Scientist: The target is S-adenosylmethionine decarboxylase from the Patescibacteria group: MKSPRYHVIVDLTHAKPDVIRDQSRLEQFLKDIVTRVEMKIISGPTAVQGVPENPGLSAFAVLDYSHAAVHTFTEHDEVMIDIFSCKPFDREKARQAVLETFATPESDVRSQEIWWQSQTV

The starting binder is a 122-residue nanobody: QVQLQESGGGSVQPGGSLTLSCAASGYIGDIPRLGWFRQAPGKENEGVAAIYIEDDVTTYADSVKGRFTISRDNAKDTVYLRMNSLKPEDTAIYYCASRGIDPSGFTPKTYWGQGTQVTVSS

Modelled complex:
């Protein structure tokens, strides 16, 4: 039986403007969220600036069980977080890290959990 | 449908305290966020504080951090805004607001209370 796939996407609007524009804050966020979901970074985090046509920052880390990424969209103060894993992880702790780092009183949050393959834990 | 009922507004002297309440009813499913917005005369509506019910995470506008506390009643769908060290600048109509998903489950919708006046005067 092949290992299951777990994918969590968290989108948040009206994010804190200074946080979503700061590469080191995004890298620290990836370290924090990975620790909260009880995984380890094996490569990265690496933050890069996006292209002029789609301004924002992206940061990415390879984890012991797949990856975590954050993308910011500075024209609209939005952030998207993406965690993919071959193992189950605590999605509530992941959402908490996102909200604590980026949320303002005006923020809306949406999260989606996708899994495929028949085995769940 | 969703109904939000505010209470607790009034007049106080600078440095005083007030606690606002918002009773929420009529939801189908989970409420992702309850919060407080305010509108001062001649100013745009601004977010004051919010609590993400499922996550039990709170967030505040910079102008009220350390003075205001948002909380919820575990026994009821009620959110409180405790306002300490009030300043004349806090004078506004305060609105409870909720953001939830409509019955179809696809589009978020914002629900507003009627507002309660808070006046802080010398």
């Amino acid at each position: 039986m092949k290992s299951p796939r777990y994918h969590v996407i968290v989108d948040l609007t009206h994010a804190k403007p200074d946080v979503i524009r700061d590469q080191s804050r995004l890298e620290q966020f990836l370290k924090d969220i990975v620790t909260r979901v009880e995984m380890k970074i094996i490569s990265g985090p690496t933050a890069v600036q996006g292209v002029p046509e789609n301004p924002g920052l992206s940061a990415f880390a390879v984890l012991d069980y797949s990856h975590a990424a954050v993308h910011t969209f500075t024209e609209h103060d939005e952030v998207m977080i993406d965690i993919f894993s071959c193992k189950p992880f605590d999605r509530e702790k992941a959402r908490q890290a996102v909200l604590e780092t980026f949320a303002t009183p005006e923020s809306d949050v949406r999260s989606q959990e996708i899994w495929w393959q028949s085995q769940t834990v | 449908q969703v109904q939000l009922q505010e209470s607790g507004g009034g007049s106080v002297q600078p440095g005083g305290s007030l606690t606002l309440s918002c009773a929420a009813s009529g939801y189908i499913g989970d409420i992702p966020r309850l919060g407080w917005f305010r509108q001062a005369p001649g100013k745009e509506n601004e977010g004051v504080a919010a609590i993400y019910i499922e996550d039990d995470v709170t967030t505040y506008a910079d102008s009220v951090k350390g003075r205001f506390t948002i909380s919820r009643d575990n026994a009821k769908d009620t959110v409180y805004l405790r306002m300490n060290s009030l300043k004349p600048e806090d004078t506004a109509i305060y609105y409870c607001a909720s953001r939830g998903i409509d019955p179809s489950g696809f589009t978020p919708k914002t629900y507003w209370g009627q507002g309660t006046q808070v006046t802080v005067s010398s």

Where do they meet?

Colleague: Numbering sequentially along each chain, the site covers a target helix bearing E92, R95, Q96, L99 and E100, a loop from A103 to D108, and the strand that follows. The nanobody's CDR2 lies across the helix and loop, while its R33 and R99 reach target D108. All the structures and binding effects here come from computation, not measurement.

Scientist: The first trial is I to D at position 101, in CDR3, where the isoleucine just grazes target R110. What is the predicted consequence for target engagement?

Colleague: Probably much weaker engagement. The variant has no reliable bound arrangement, so its contacts can't tell us why. An acid near an arginine evidently doesn't guarantee a useful pairing.

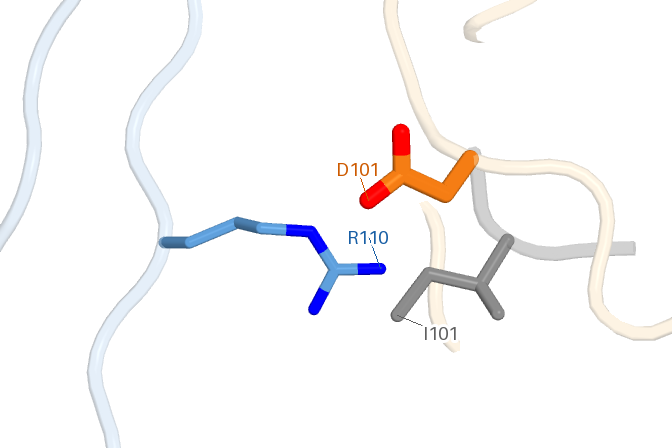
I to D at position 101, overlaid on the earlier pose near target R110, with the old side chain gray, the new one orange and the target blue. These views use one predicted model apiece and draw its polar contacts as dashes; the text counts only contacts that most of the models share.

Scientist: Binder Y52, in CDR2, rests against target L99, A103 and V109 and hydrogen-bonds to the S107 backbone. Would I regret ordering Y to H at position 52?

Colleague: Probably; predicted binding gets worse. H52 keeps only L99, and binder D55, V57 and T59 each lose some contact too. The smaller, more polar ring may suit this hydrophobic patch less well.

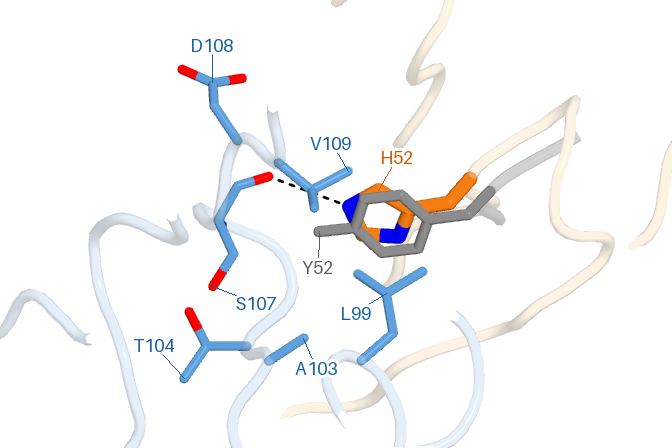
Y to H at position 52, with target L99, A103, S107 and V109.

Scientist: With Y to E at position 52, facing that same patch, does the binder hold on more firmly?

Colleague: No, far less firmly in the prediction, and it finds no convincing placement. A likely reason is the cost of burying a carboxylate among nonpolar side chains.

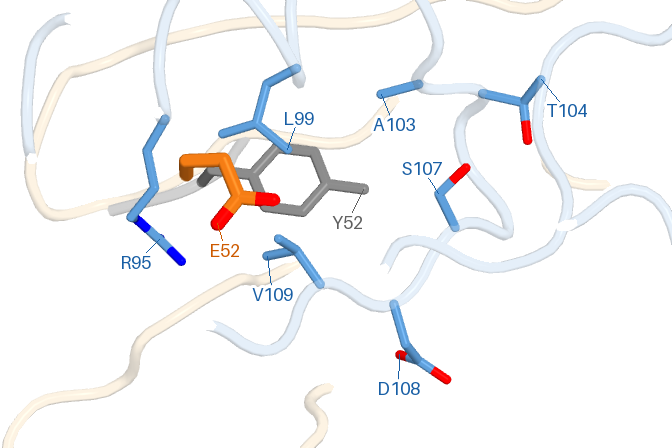
Y to E at position 52, overlaid on the earlier pose beside target R95, L99, A103 and V109.

Scientist: Would replacing that tyrosine another way, Y to M at position 52, disrupt binding?

Colleague: Yes, severe disruption is predicted, with no dependable pose to inspect. Methionine is nonpolar, so hydrophobicity alone seems insufficient; its flexibility may count against it.

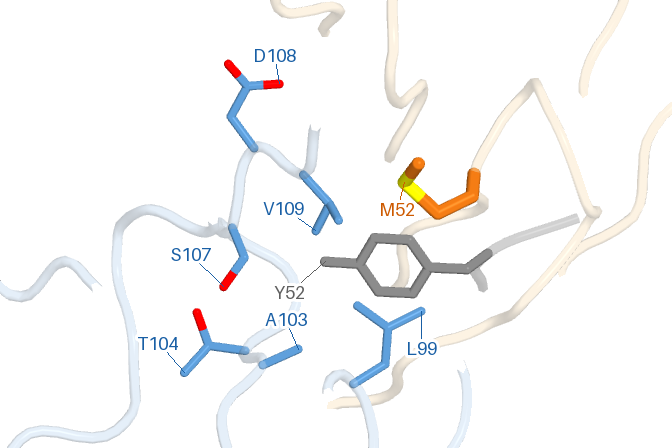
Y to M at position 52, among target L99, A103, S107 and V109.

Scientist: Binder A50, also in CDR2, touches target P105. Predict what A to L at position 50 does to engagement.

Colleague: It probably weakens greatly. No trustworthy complex emerges, but I suspect the alanine sits so close to the proline ring that leucine has no room.

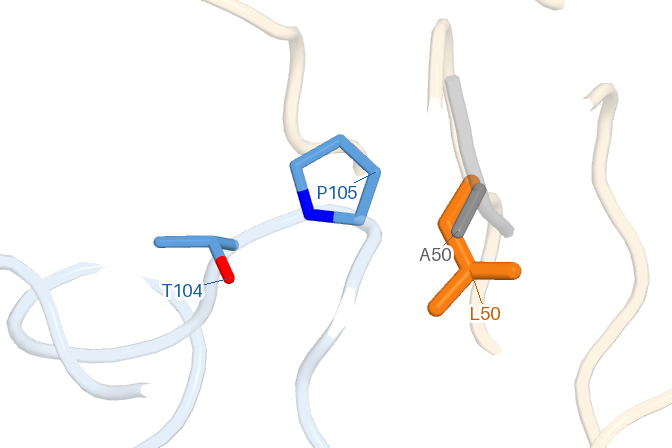
A to L at position 50, beside target T104 and P105.

Scientist: Is A to R at position 50, at that same P105 contact, a mutation I'd regret?

Colleague: Probably; computed binding gets far worse, and the binder's placement becomes uncertain. Arginine brings both bulk and charge to what looks like a tight nonpolar contact. The starting design remains the current lead.

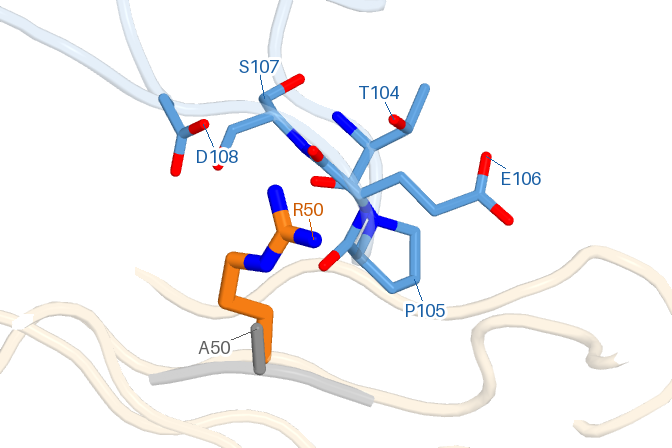
A to R at position 50, overlaid on the earlier pose along target T104 to D108.

Scientist: Binder P32, in CDR1, has no persistent contact with the target. Does P to T at position 32 give a firmer hold?

Colleague: Yes, a firmer one is predicted, and this becomes the current lead. T32 makes no lasting contact either, but binder Y52 gains a hydrogen bond to the target T104 backbone, while binder R99 loses its packing against target D108. Replacing proline may let CDR1 settle differently, though the contacts don't establish the cause.

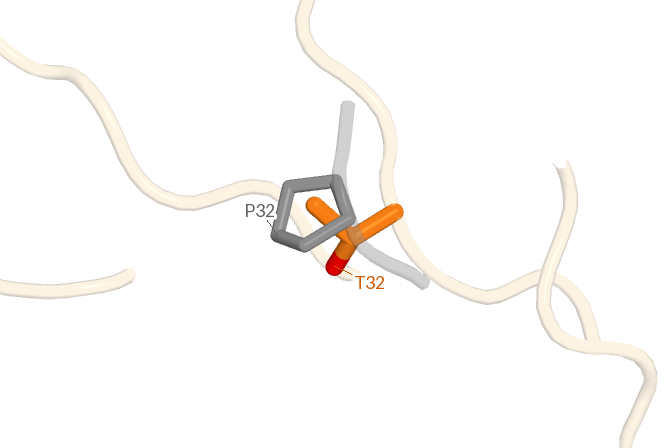
P to T at position 32, with no target residue near enough to draw.

Scientist: Binder D55, in CDR2, forms a salt bridge with target R95, makes a backbone hydrogen bond to Q96 and touches L99. Would D to L at position 55 disrupt binding?

Colleague: No, modelled binding looks undisturbed. L55 lies against target E92, R95 and L99, so added packing may offset the lost polar contacts. With no gain, the current lead keeps D55.

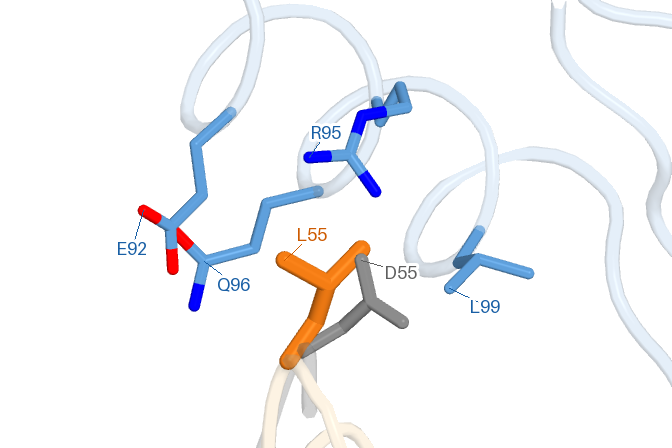
D to L at position 55, with target E92, R95, Q96 and L99.

Scientist: Binder R33, in CDR1, hydrogen-bonds to the target backbone at P105 and S107, leans on E106 and pairs with D108. What do you expect from R to Y at position 33?

Colleague: Probably much weaker engagement. Y33 touches target P105 and bonds to its backbone, but the salt bridge is gone. Binder R99 picks up backbone bonds to target E106 and S107, apparently without compensating. This acidic loop seems to need arginine's charge and hydrogen-bond donors at position 33.

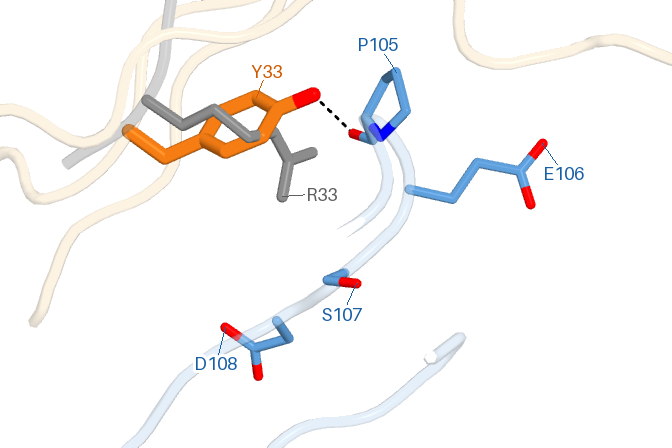
R to Y at position 33, facing target P105, E106, S107 and D108.

Scientist: Binder Y52 now contacts target L99, A103, S107 and V109, and bonds to the backbone of T104 and S107. Would I regret ordering I in its place, Y to I at position 52?

Colleague: Not really; predicted binding is about unchanged, though the mutation isn't carried forward. I52 touches only L99, just as histidine does, so contacts don't explain the difference. A nonpolar side chain stiffer than methionine may be enough, but this trial also includes T32, which the earlier substitutions here lack.

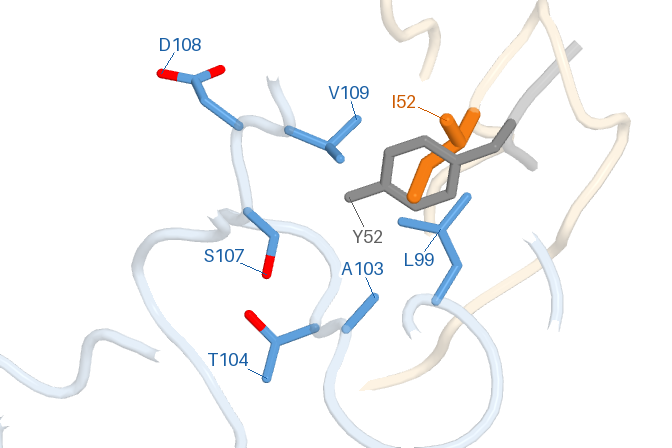
Y to I at position 52, near target L99, A103, T104, S107 and V109.

Scientist: Back at the alanine against target P105, does A to T at position 50 make the binder hold more firmly?

Colleague: No, it is expected to hold far less firmly, and no well-defined complex forms in the model. Even a small branched side chain fares like leucine and arginine, which suggests very little space beside that proline.

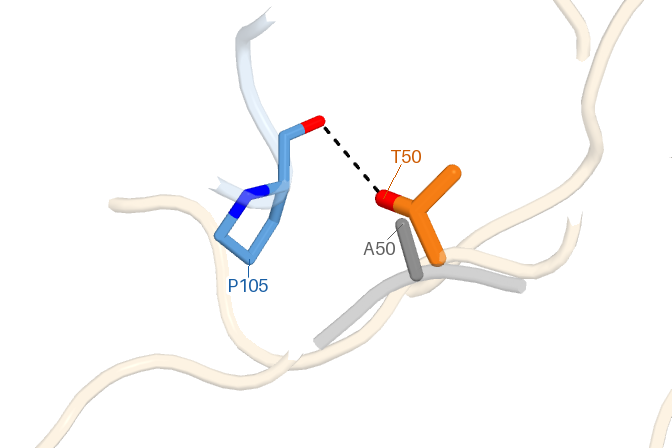
A to T at position 50, next to target P105.

Scientist: Binder E54, in CDR2, sits close to another negative charge, target E92. Would E to R at position 54 disrupt binding?

Colleague: No, it enhances predicted binding, and R54 joins T32 in the current lead. The arginine forms a salt bridge with target E92 and lies against R95. Turning repulsion into attraction plausibly outweighs having the positive charge of R95 nearby.

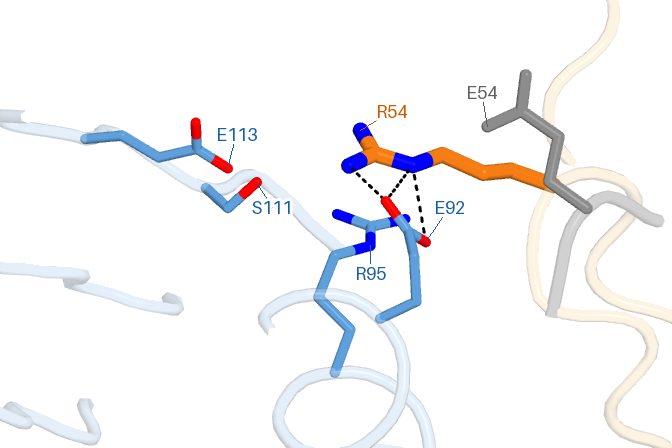
E to R at position 54, with target E92, R95, S111 and E113.

Scientist: Binder I28, in CDR1, makes no consistent target contact. Predict the consequence of I to T at position 28.

Colleague: Probably no change in engagement. T28 also stays off the target, which may be why the extra polarity matters little. The current lead keeps I28.

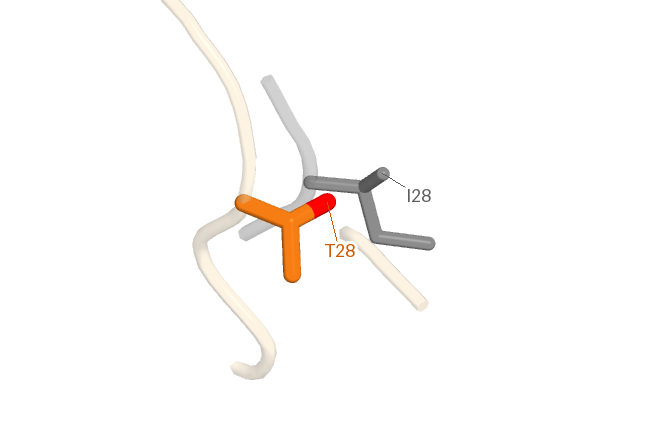
I to T at position 28, with no target residue close enough to show.

Scientist: Binder R33 still pairs with target D108 and bonds to the P105 and S107 backbone, while touching P105 and E106. Is R to F at position 33 an order I'd regret?

Colleague: Probably; modelled binding gets much worse. F33 merely rests on P105. Binder R99 gains a bond to the target S107 backbone, and binder R54 loses its packing with target R95. As with tyrosine, a ring seems a poor substitute for arginine's polar network.

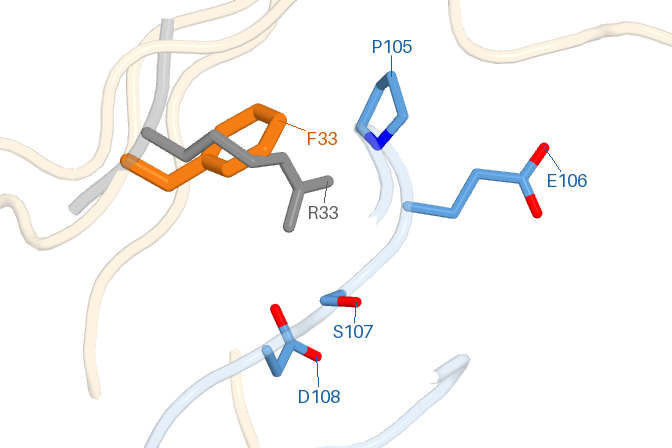
R to F at position 33, beside target P105 to D108.

Scientist: Binder D55 pairs with target R95, contacts R95 and L99, has its backbone bond to Q96, and lies near the like-charged E92. Is the hold firmer with D to E at position 55?

Colleague: No, it is computed to be about as firm as before. E55 preserves those interactions and adds packing against Q96, but remains near E92. The same charge on a longer arm seems to change little, and D55 stays.

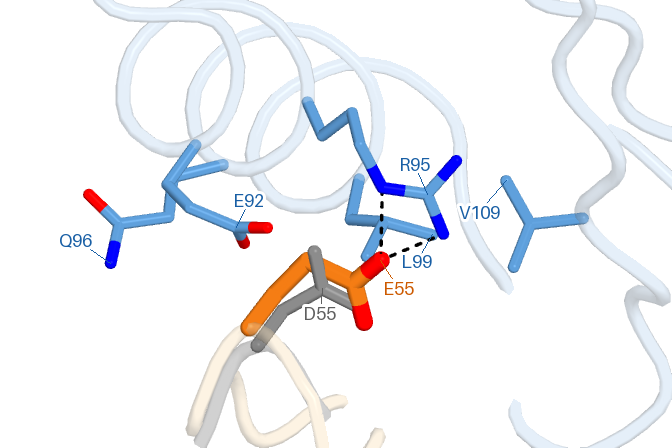
D to E at position 55, with target E92, R95, Q96 and L99.

Scientist: Binder Y52 still sits against target L99, A103, S107 and V109, bonding to the T104 and S107 backbone. Would Y to F at position 52 disrupt binding?

Colleague: No, binding is predicted to improve, and F52 enters the current lead. It keeps all that packing and gives up the hydrogen bonds. Perhaps those bonds don't repay the cost of stripping water from the hydroxyl, so a rigid, wholly nonpolar ring suits the patch better.

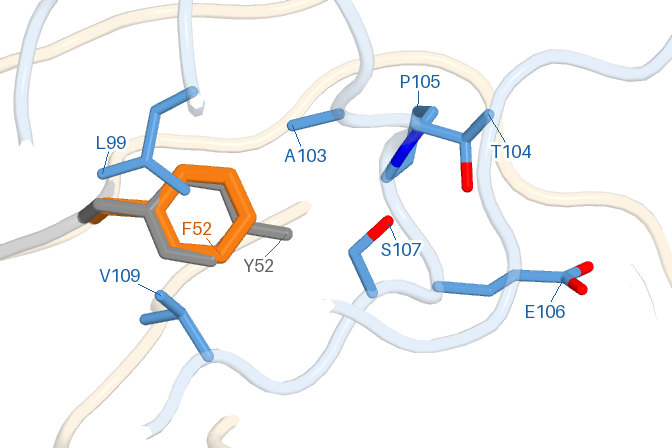
Y to F at position 52, among target L99, A103, T104, S107 and V109.

Scientist: Returning to the aspartate paired with target R95 and close to E92, what does D to K at position 55 do to engagement?

Colleague: It probably becomes far weaker. K55 keeps the backbone bond to Q96, touches E92, R95 and L99, and forms a salt bridge with E92. Meanwhile, binder R54 loses its own E92 bridge and its contact with R95. Since leucine is tolerated in an earlier design, losing the aspartate's bridge seems an incomplete explanation. The neighboring positive residues may compete for E92, with target R95 adding repulsion.

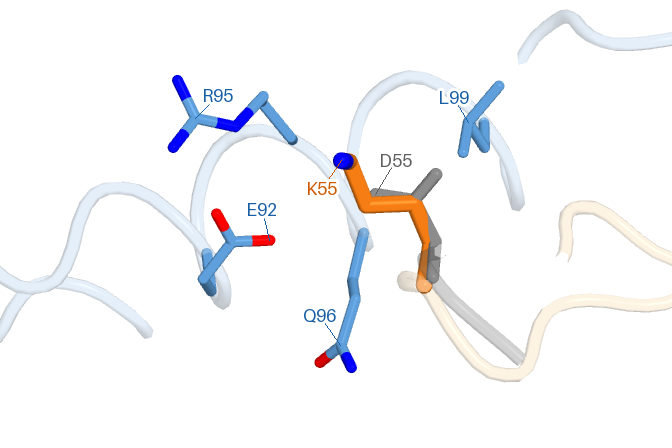
D to K at position 55, facing target E92, R95, Q96 and L99.

Scientist: Binder R99, in CDR3, makes a salt bridge with target D108. Would I regret R to Y at position 99?

Colleague: Probably; predicted binding gets worse, so R99 stays. Y99 touches D108 without pairing with its charge, and binder R33 loses contact with target E106. That suggests D108 is best met by both arginines.

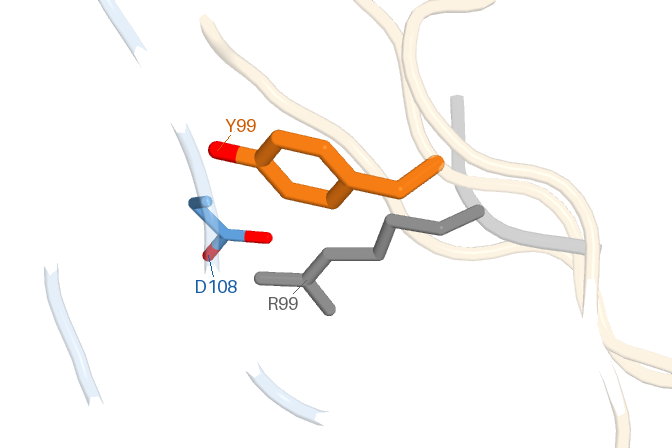
R to Y at position 99, beside target D108.

Scientist: Which design comes out best overall?

Colleague: The one combining P to T at position 32, E to R at position 54 and Y to F at position 52. It is predicted to bind far better than the start, with a confidently modelled interface. Its sequence is: QVQLQESGGGSVQPGGSLTLSCAASGYIGDITRLGWFRQAPGKENEGVAAIFIRDDVTTYADSVKGRFTISRDNAKDTVYLRMNSLKPEDTAIYYCASRGIDPSGFTPKTYWGQGTQVTVSS

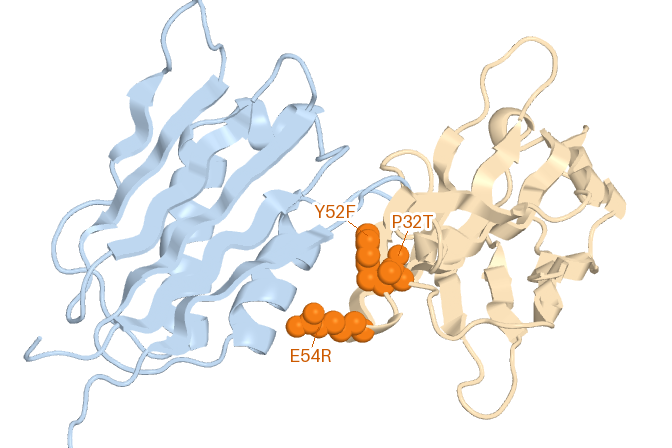
The whole final complex, with the target pale blue, the binder pale orange and the side chains that differ from the start as orange spheres.

Scientist: So what does this target want from a binder?

Colleague: The predictions favor arginines at binder positions 33 and 99, both paired with target D108, with R33 also bonding to the loop backbone. They favor a small alanine at position 50 against target P105, and phenylalanine at 52 against target L99, A103 and V109, where tyrosine and isoleucine are workable. Along the helix, they favor arginine at 54 for target E92, beside an acid at 55, though leucine there is tolerated alongside E54. Threonine at 32 helps, apparently indirectly. Binder F37, V57 and T59 also contact the target, but no trial varies them.

The changes predicted to hurt are aromatic replacements for R33 or R99, larger side chains at 50, histidine, glutamate or methionine at 52, lysine at 55 next to R54, and aspartate at 101.